# Side-chain requirements of a minibinder against TusB

The site considered here on TusB, a sulfur relay protein from Vibrio, poses a problem of mixed chemistry. Its helices, strands and loops place nonpolar side chains beside charged and polar groups, so a binder must cover the former without depriving the latter of partners. The starting design is a 72-residue minibinder that meets this surface with two helices. Every structure and every effect on binding described below comes from computation, not experiment.

Target sequence: MSTLHIVSSLEQLSVALPFISNDDHLLLIQQAAYLALATHPKKTLLEKVNSYSFLDTDLVSRGLIQRYDSMAISMADLVELTARHSKSIHWG

Starting binder sequence: MSKIEELYEAQRKVAKIFSKAMKIIISLAFKAEDPEAKKAYFEAAEALADLFYFILRETEKEKERLEKEEKQ

Here is the predicted structure of the unmutated complex.
């Protein structure tokens, strides 16, 4: 059974990290989308996470489009993720 | 079609509408020359994103409720 973790800030990511298992997926939204930057000082938090992605519209609205990452997903993809995972947890 | 399937079909339509609206508004925000208009477009995009996340959370609550009903 896998869980989708939706995290909206770095503060909430720190809270969520102990609860993210290797079979889970982490979606970074809103202000947490800044972790898409390779040089972000807190990028090392993601080293412990096996599977993560960013919402494309949050990346675009923050000017992060040059940060090309195959881990960007659409709102439609997010809906499919929530349908596919047995549980979703919203941190924030 | 089950009630859970109907719920997600509705959510898929919502995602299409919001994705299209968000892209249009963000594009207008970047193109705007007037600082007040630019700020307003970015604020509108953020409000739409917040509404999408609210709808998503409410959809997950309803899914859980429906799953409990099917187990009884």
């Amino acid at each position: 059974m896998s869980t989708l973790h939706i995290v909206s800030s770095l503060e909430q990511l720190s809270v969520a990290l102990p609860f993210i298992s290797n079979d889970d997926h982490l979606l970074l939204i809103q202000q947490a989308a800044y972790l898409a930057l390779a040089t972000h000082p807190k990028k090392t938090l993601l080293e412990k996470v096996n599977s993560y992605s960013f919402l494309d519209t949050d990346l675009v609205s923050r000017g992060l489009i040059q940060r090309y990452d195959s881990m960007a997903i659409s709102m439609a993809d997010l809906v499919e993720l929530t349908a596919r995972h047995s549980k979703s947890i919203h941190w924030g | 079609m089950s009630k859970i399937e109907e719920l997600y079909e509705a959510q898929r339509k919502v995602a299409k509408i919001f994705s299209k609206a968000m892209k249009i508004i963000i594009s207008l925000a970047f193109k705007a020359e007037d600082p007040e208009a630019k700020k307003a477009y970015f604020e509108a995009a953020e409000a739409l994103a917040d509404l999408f996340y609210f709808i998503l959370r409410e959809t997950e609550k309803e899914k859980e409720r429906l799953e409990k009903e099917e187990k009884q």

Each mutant is built on the running best and compared with it. Mutations always refer to the binder.

## 1. R57K

Predicted affinity for the target after R57K is essentially unchanged. Arginine and lysine at this helix 2 position both pack against target H90, which suggests that either long, basic side chain can serve. The starting design remains the running best.

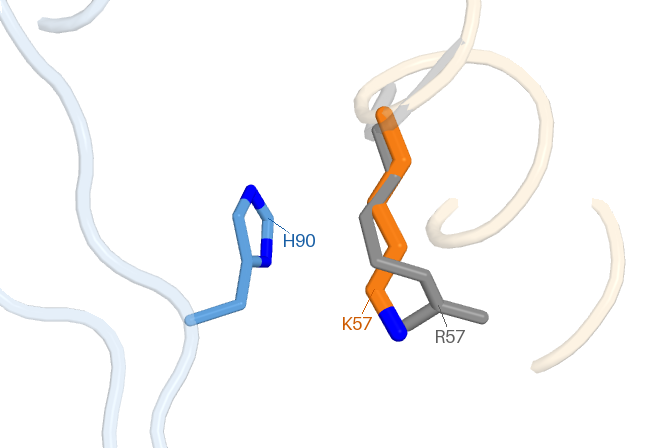
R57K beside target H90, with the old side chain in gray, the new one in orange and target residues in blue. These views use one predicted model apiece and draw its polar contacts as dashes; a bond that most other predictions lack is treated as absent in the text.

## 2. I26Y+K63Y

There is reason to expect that I26Y+K63Y makes binding much weaker. On helix 1, Y26 keeps the isoleucine's contacts with target V60 and S61 and adds T57. On helix 2, Y63 gives up the lysine's hydrogen bond to the backbone of target H85 and finds no steady partner. Other contacts also disappear, including the salt bridge from binder E46 to target R62. Either bulky ring could be responsible, and neither is kept.

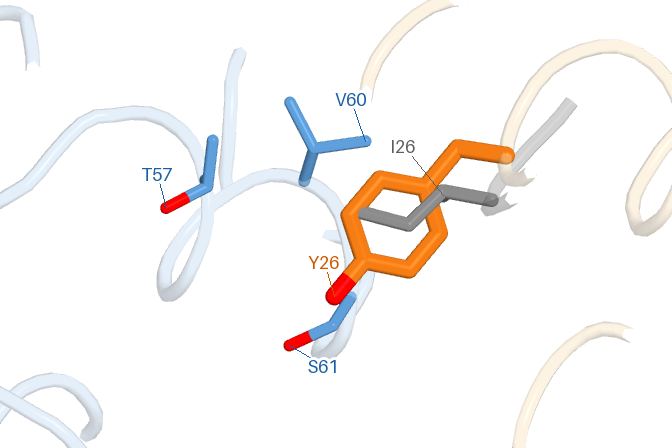
I26Y with target T57, V60 and S61.

## 3. K23A

For K23A, computed binding is steady. Neither side chain at this helix 1 position makes lasting contact with the target, which probably explains the tolerance, although binder I26 loses its packing on target V60. The mutation is not retained.

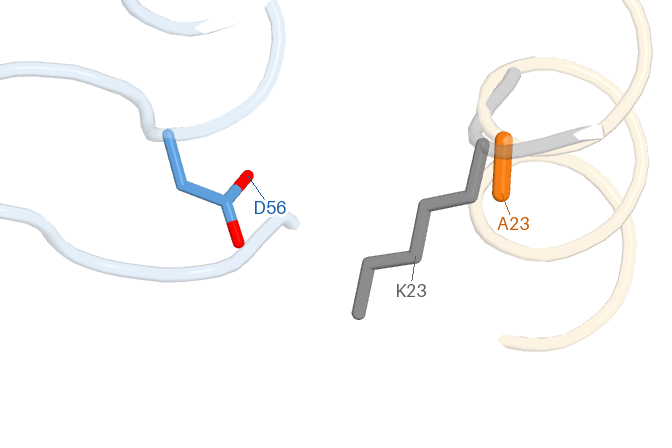
K23A with target D56.

## 4. E64Q

In the presence of E64Q, modelled binding appears enhanced. The glutamate on helix 2 has no steady partner, whereas glutamine lightly touches target S86 and K87. Binder E60 also trades its hydrogen bond to target T82 for one to the backbone of S88, and gains packing on K87. A neutral amide, able to donate as well as accept hydrogen bonds, may sit better here than a second carboxylate one helical turn from E60. This mutant becomes the running best.

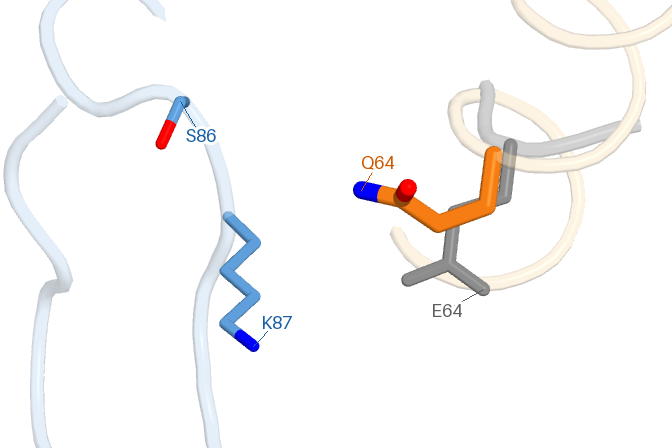
E64Q with target S86 and K87.

## 5. Y8F+M22F

Y8F+M22F, when placed in the running best, leaves predicted binding about where it was. Both positions lie on helix 1. F8 still packs on target T82 and A83 but lacks the hydroxyl that bonded to the T82 backbone, while F22 adds target V60 to the methionine's contact with T57. Binder K63 loses its bonds to the backbone of target T82 and H85. Gains and losses may cancel, and the pair is set aside.

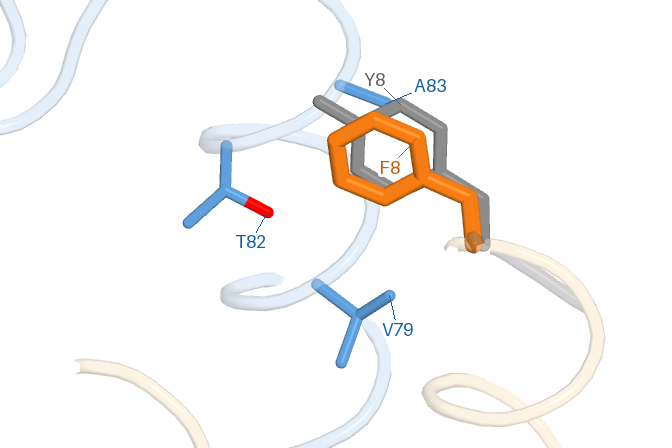
Y8F with target V79, T82 and A83.

## 6. F52Y+K63Y

Computed affinity after F52Y+K63Y is sharply reduced. Y52, on helix 2, packs on target M75 as phenylalanine does. The larger contact change is at binder position 63, where lysine bonds to the backbone of target T82, H85 and S86 but tyrosine only grazes T82. K63Y has now appeared in two large predicted losses, though never alone. Both mutations are dropped.

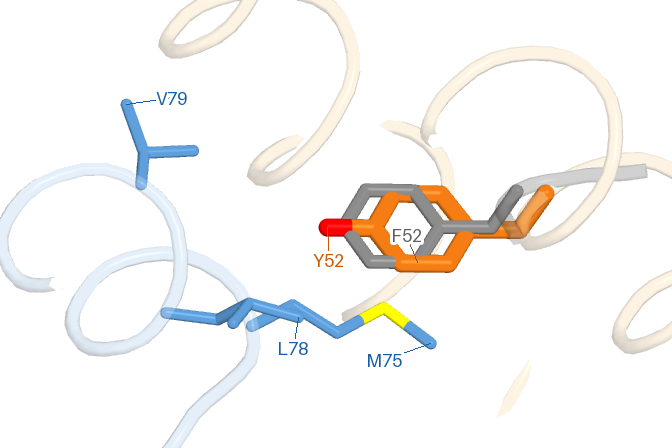
F52Y with target M75, L78 and V79.

## 7. K63R

K63R is expected to make binding much weaker. Arginine keeps the backbone bond to target T82 but not those to H85 and S86. Binder Y8 also loses its hold on target T82, and binder E60 its packing on K87. This single mutation shows that positive charge is not sufficient: lysine's compact ammonium group probably fits among the backbone carbonyls in a way that the broad, flat guanidinium cannot. Lysine stays.

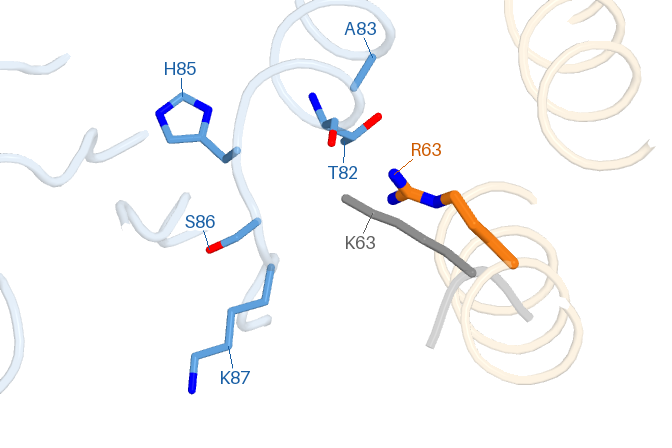
K63R with target T82, A83, H85, S86 and K87.

## 8. F52V+Q64S

For F52V+Q64S, predicted binding is far lower. V52 still reaches target M75, but S64 loses the glutamine's light contact with S86 and K87. Binder L56 leaves target L78, and binder E60 loses the interactions with K87 and S88 that arrived with Q64. Shortening both side chains plausibly loosens helix 2, although their contributions cannot be separated. Neither is adopted.

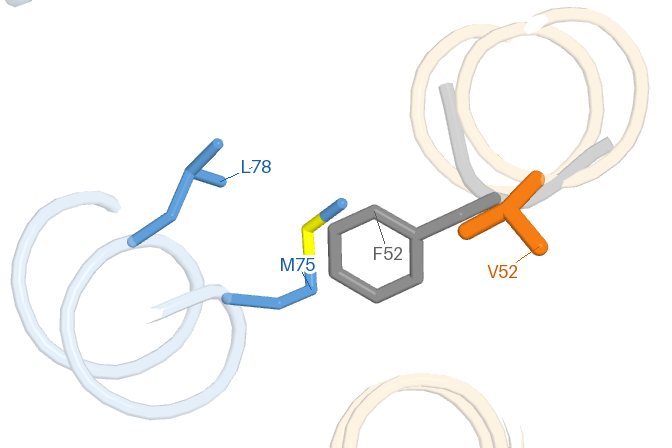
F52V with target M75 and L78.

## 9. A15L+Y53A

With A15L+Y53A present, modelled binding appears greatly diminished. On helix 2, Y53 packs on target I29, Q30 and L55 and hydrogen-bonds to D58, whereas alanine only brushes I29, Q30 and H90. On helix 1, L15 contacts target V79 instead of M75, and binder F18 also leaves M75. Removal of the tyrosine is a likely cause, but crowding by leucine may contribute. The pair is discarded.

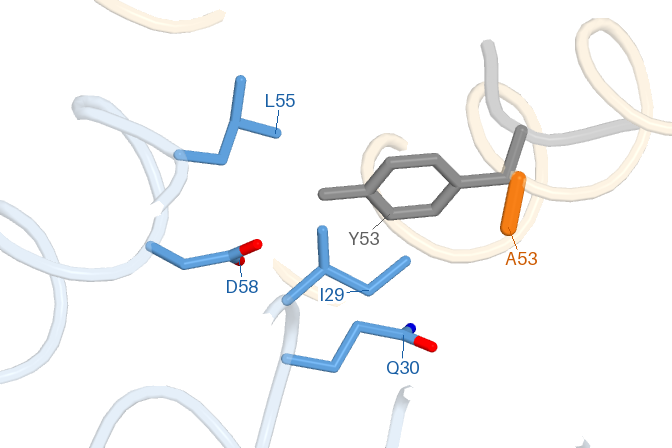
Y53A with target I29, Q30, L55 and D58.

## 10. R12H+L56N

Placing R12H+L56N in the running best shifts computed binding unfavorably. On helix 1, histidine packs on target A76, V79 and E80 but forfeits the arginine's salt bridge to E80. On helix 2, N56 still meets target L78, now offering a polar amide to a nonpolar partner. Either change could carry the cost, and neither goes forward.

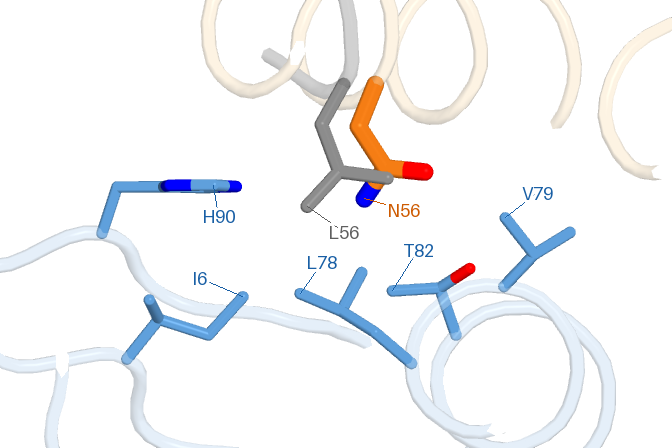
L56N with target I6, L78, V79, T82 and H90.

## 11. F18W

Predicted affinity after F18W is greatly reduced. Phenylalanine on helix 1 packs on target M75, whereas tryptophan makes no steady contact with the target. The larger indole may be unable to occupy the same space, and added packing between binder R12 and target E80 does not compensate. F18 is retained.

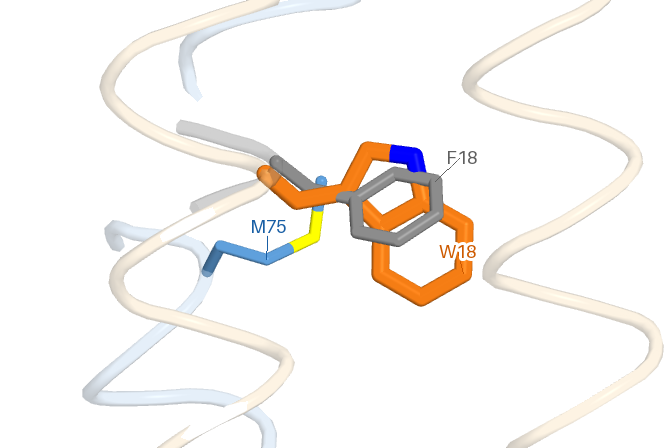
F18W with target M75.

## 12. F18D

There is reason to expect weaker binding with F18D, though the loss is smaller than with tryptophan. Aspartate still touches target M75, binder S19 joins it there, and binder F52 gains target L78 and V79. A carboxylate is a poor partner for methionine, but a small residue may let its neighbors make up part of the deficit. The running best is unchanged.

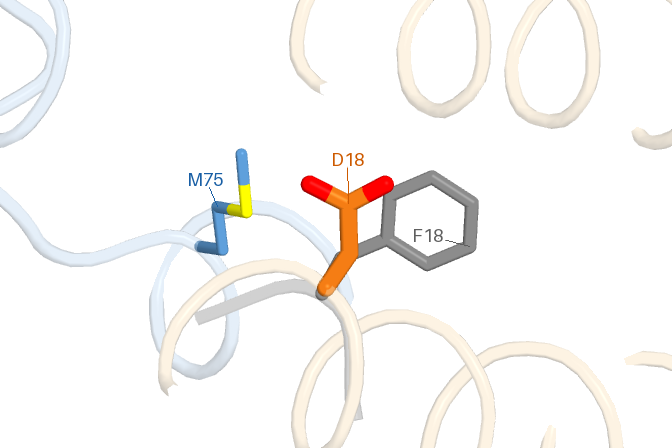
F18D with target M75.

## 13. K63Q+Q64I

For K63Q+Q64I, modelled binding is much lower. Neither new residue holds a steady target contact, so the lysine's backbone bonds and the glutamine's touch on target S86 and K87 vanish together. Binder E60 moves from target K87 and S88 to H90. The result is consistent with a need for specific polar contacts at this end of helix 2, and both mutations are rejected.

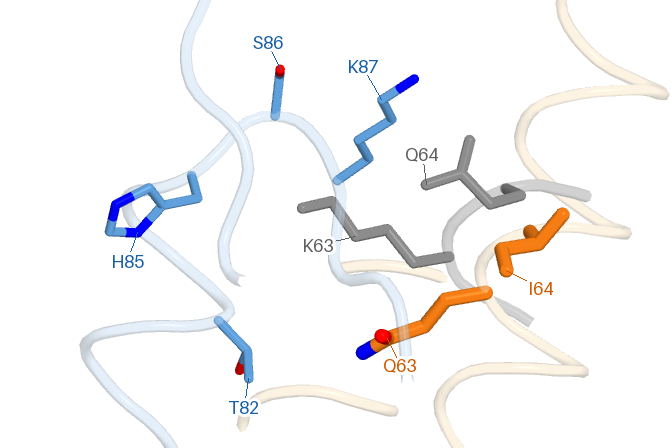
K63Q+Q64I with target T82, H85, S86 and K87.

## 14. S19A+E67D

In the presence of S19A+E67D, predicted binding appears unaffected. A19, on helix 1, packs on target M75, which serine only grazes, while either acid at position 67 on helix 2 barely reaches target S86. Binder M22 gains contact with target M75 as binder F18 loses it, suggesting that neighbors can share this cover. The pair is not kept.

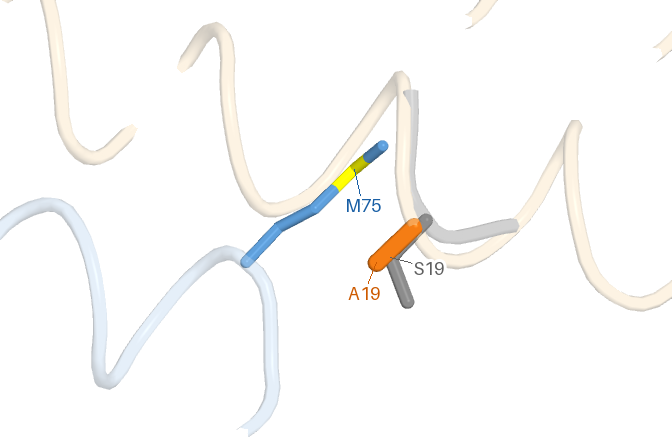
S19A with target M75.

## 15. F52W+E67K

F52W+E67K, added to the running best, leaves computed binding about level. W52 extends the packing on target M75 to L78, and K67 replaces a glancing contact with a hydrogen bond to the backbone of target S86. Binder K63, however, loses its backbone bonds to target T82 and H85 while gaining one to the T82 side chain. These changes may offset one another, and the running best stands.

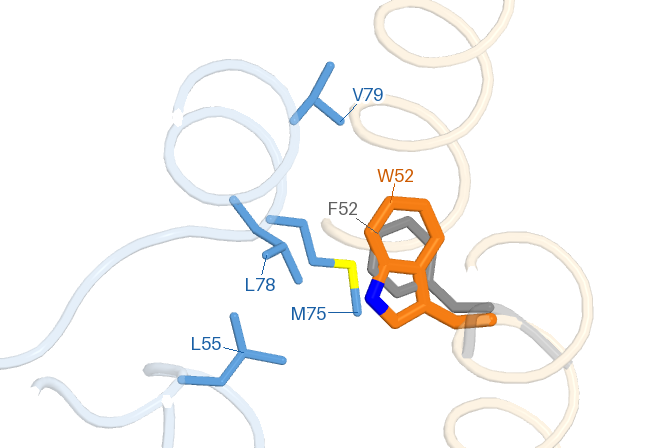
F52W with target L55, M75, L78 and V79.

## 16. Q11L+I26L

Predicted affinity after Q11L+I26L is improved. On helix 1, L11 replaces a polar amide with hydrocarbon against target V79, a plausibly better match. L26 keeps target V60 and S61 but releases T57. Binder Y8 gains a hydrogen bond to the side chain of target T82, and binder M22 packs on target M75. The gain cannot be assigned to either leucine, and both enter the running best.

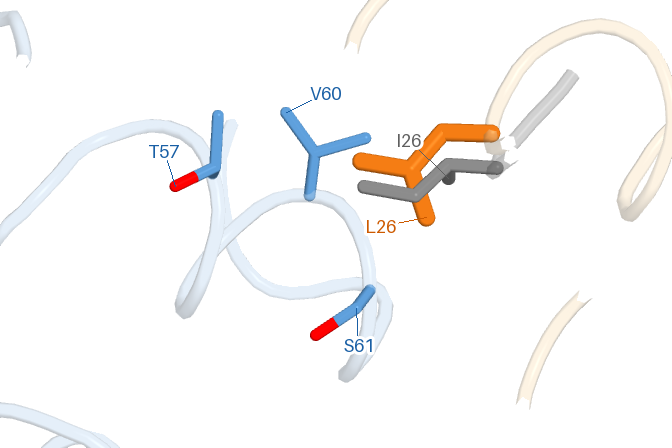
I26L with target T57, V60 and S61.

## 17. Y8L+L26I

Y8L+L26I is expected to make binding neither stronger nor weaker. L8 keeps target A83 but loses the tyrosine's packing and hydrogen bonds with T82, while I26 regains target T57. That isoleucine can return without apparent cost hints that L11 supplied the previous gain, although the accompanying Y8L prevents a clean test. Neither mutation is carried forward.

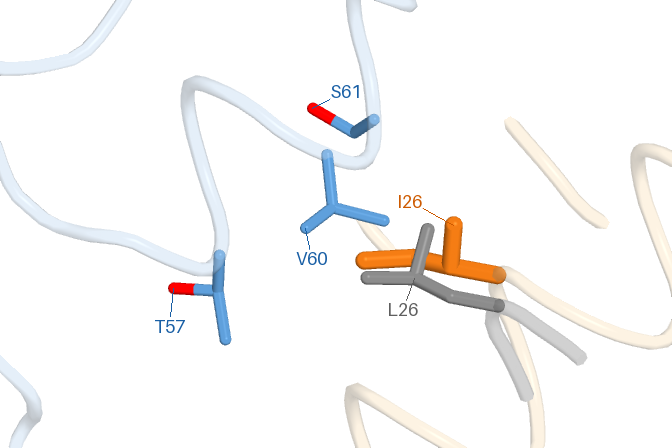
L26I with target T57, V60 and S61.

## The resulting design and what the site favors

The best design overall carries Q11L+I26L+E64Q and is predicted to bind far better than the starting design. Its interface is modelled with confidence, and in it binder Q64 hydrogen-bonds to the backbone of target S86.

Final binder sequence: MSKIEELYEALRKVAKIFSKAMKIILSLAFKAEDPEAKKAYFEAAEALADLFYFILRETEKEKQRLEKEEKQ

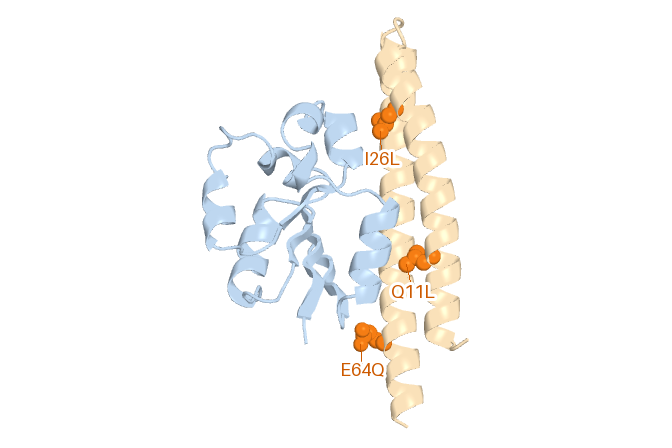
The final complex, with the target in pale blue, the binder in pale orange and the side chains that differ from the start as orange spheres.

The predictions favor nonpolar cover over target M75, L78 and V79, supplied by binder L11, A15, F18, M22, F52 and L56, with leucine or isoleucine at position 26 against target V60. Position 18 prefers phenylalanine to both tryptophan and aspartate. Binder Y53, which combines ring packing with a hydrogen bond to target D58, and binder R12, which pairs with target E80, also appear worth keeping, although each is replaced only alongside another mutation.

Along target T82 to S88, the predictions favor polar side chains that meet the backbone: lysine at binder position 63 and glutamine rather than glutamate at 64, supported by E60. Binder positions 8, 19, 22, 23, 57 and 67 appear to tolerate the substitutions tried. The changes to avoid are excess bulk or negative charge at 18, a return to the acid at 64, and replacement of K63, even by arginine.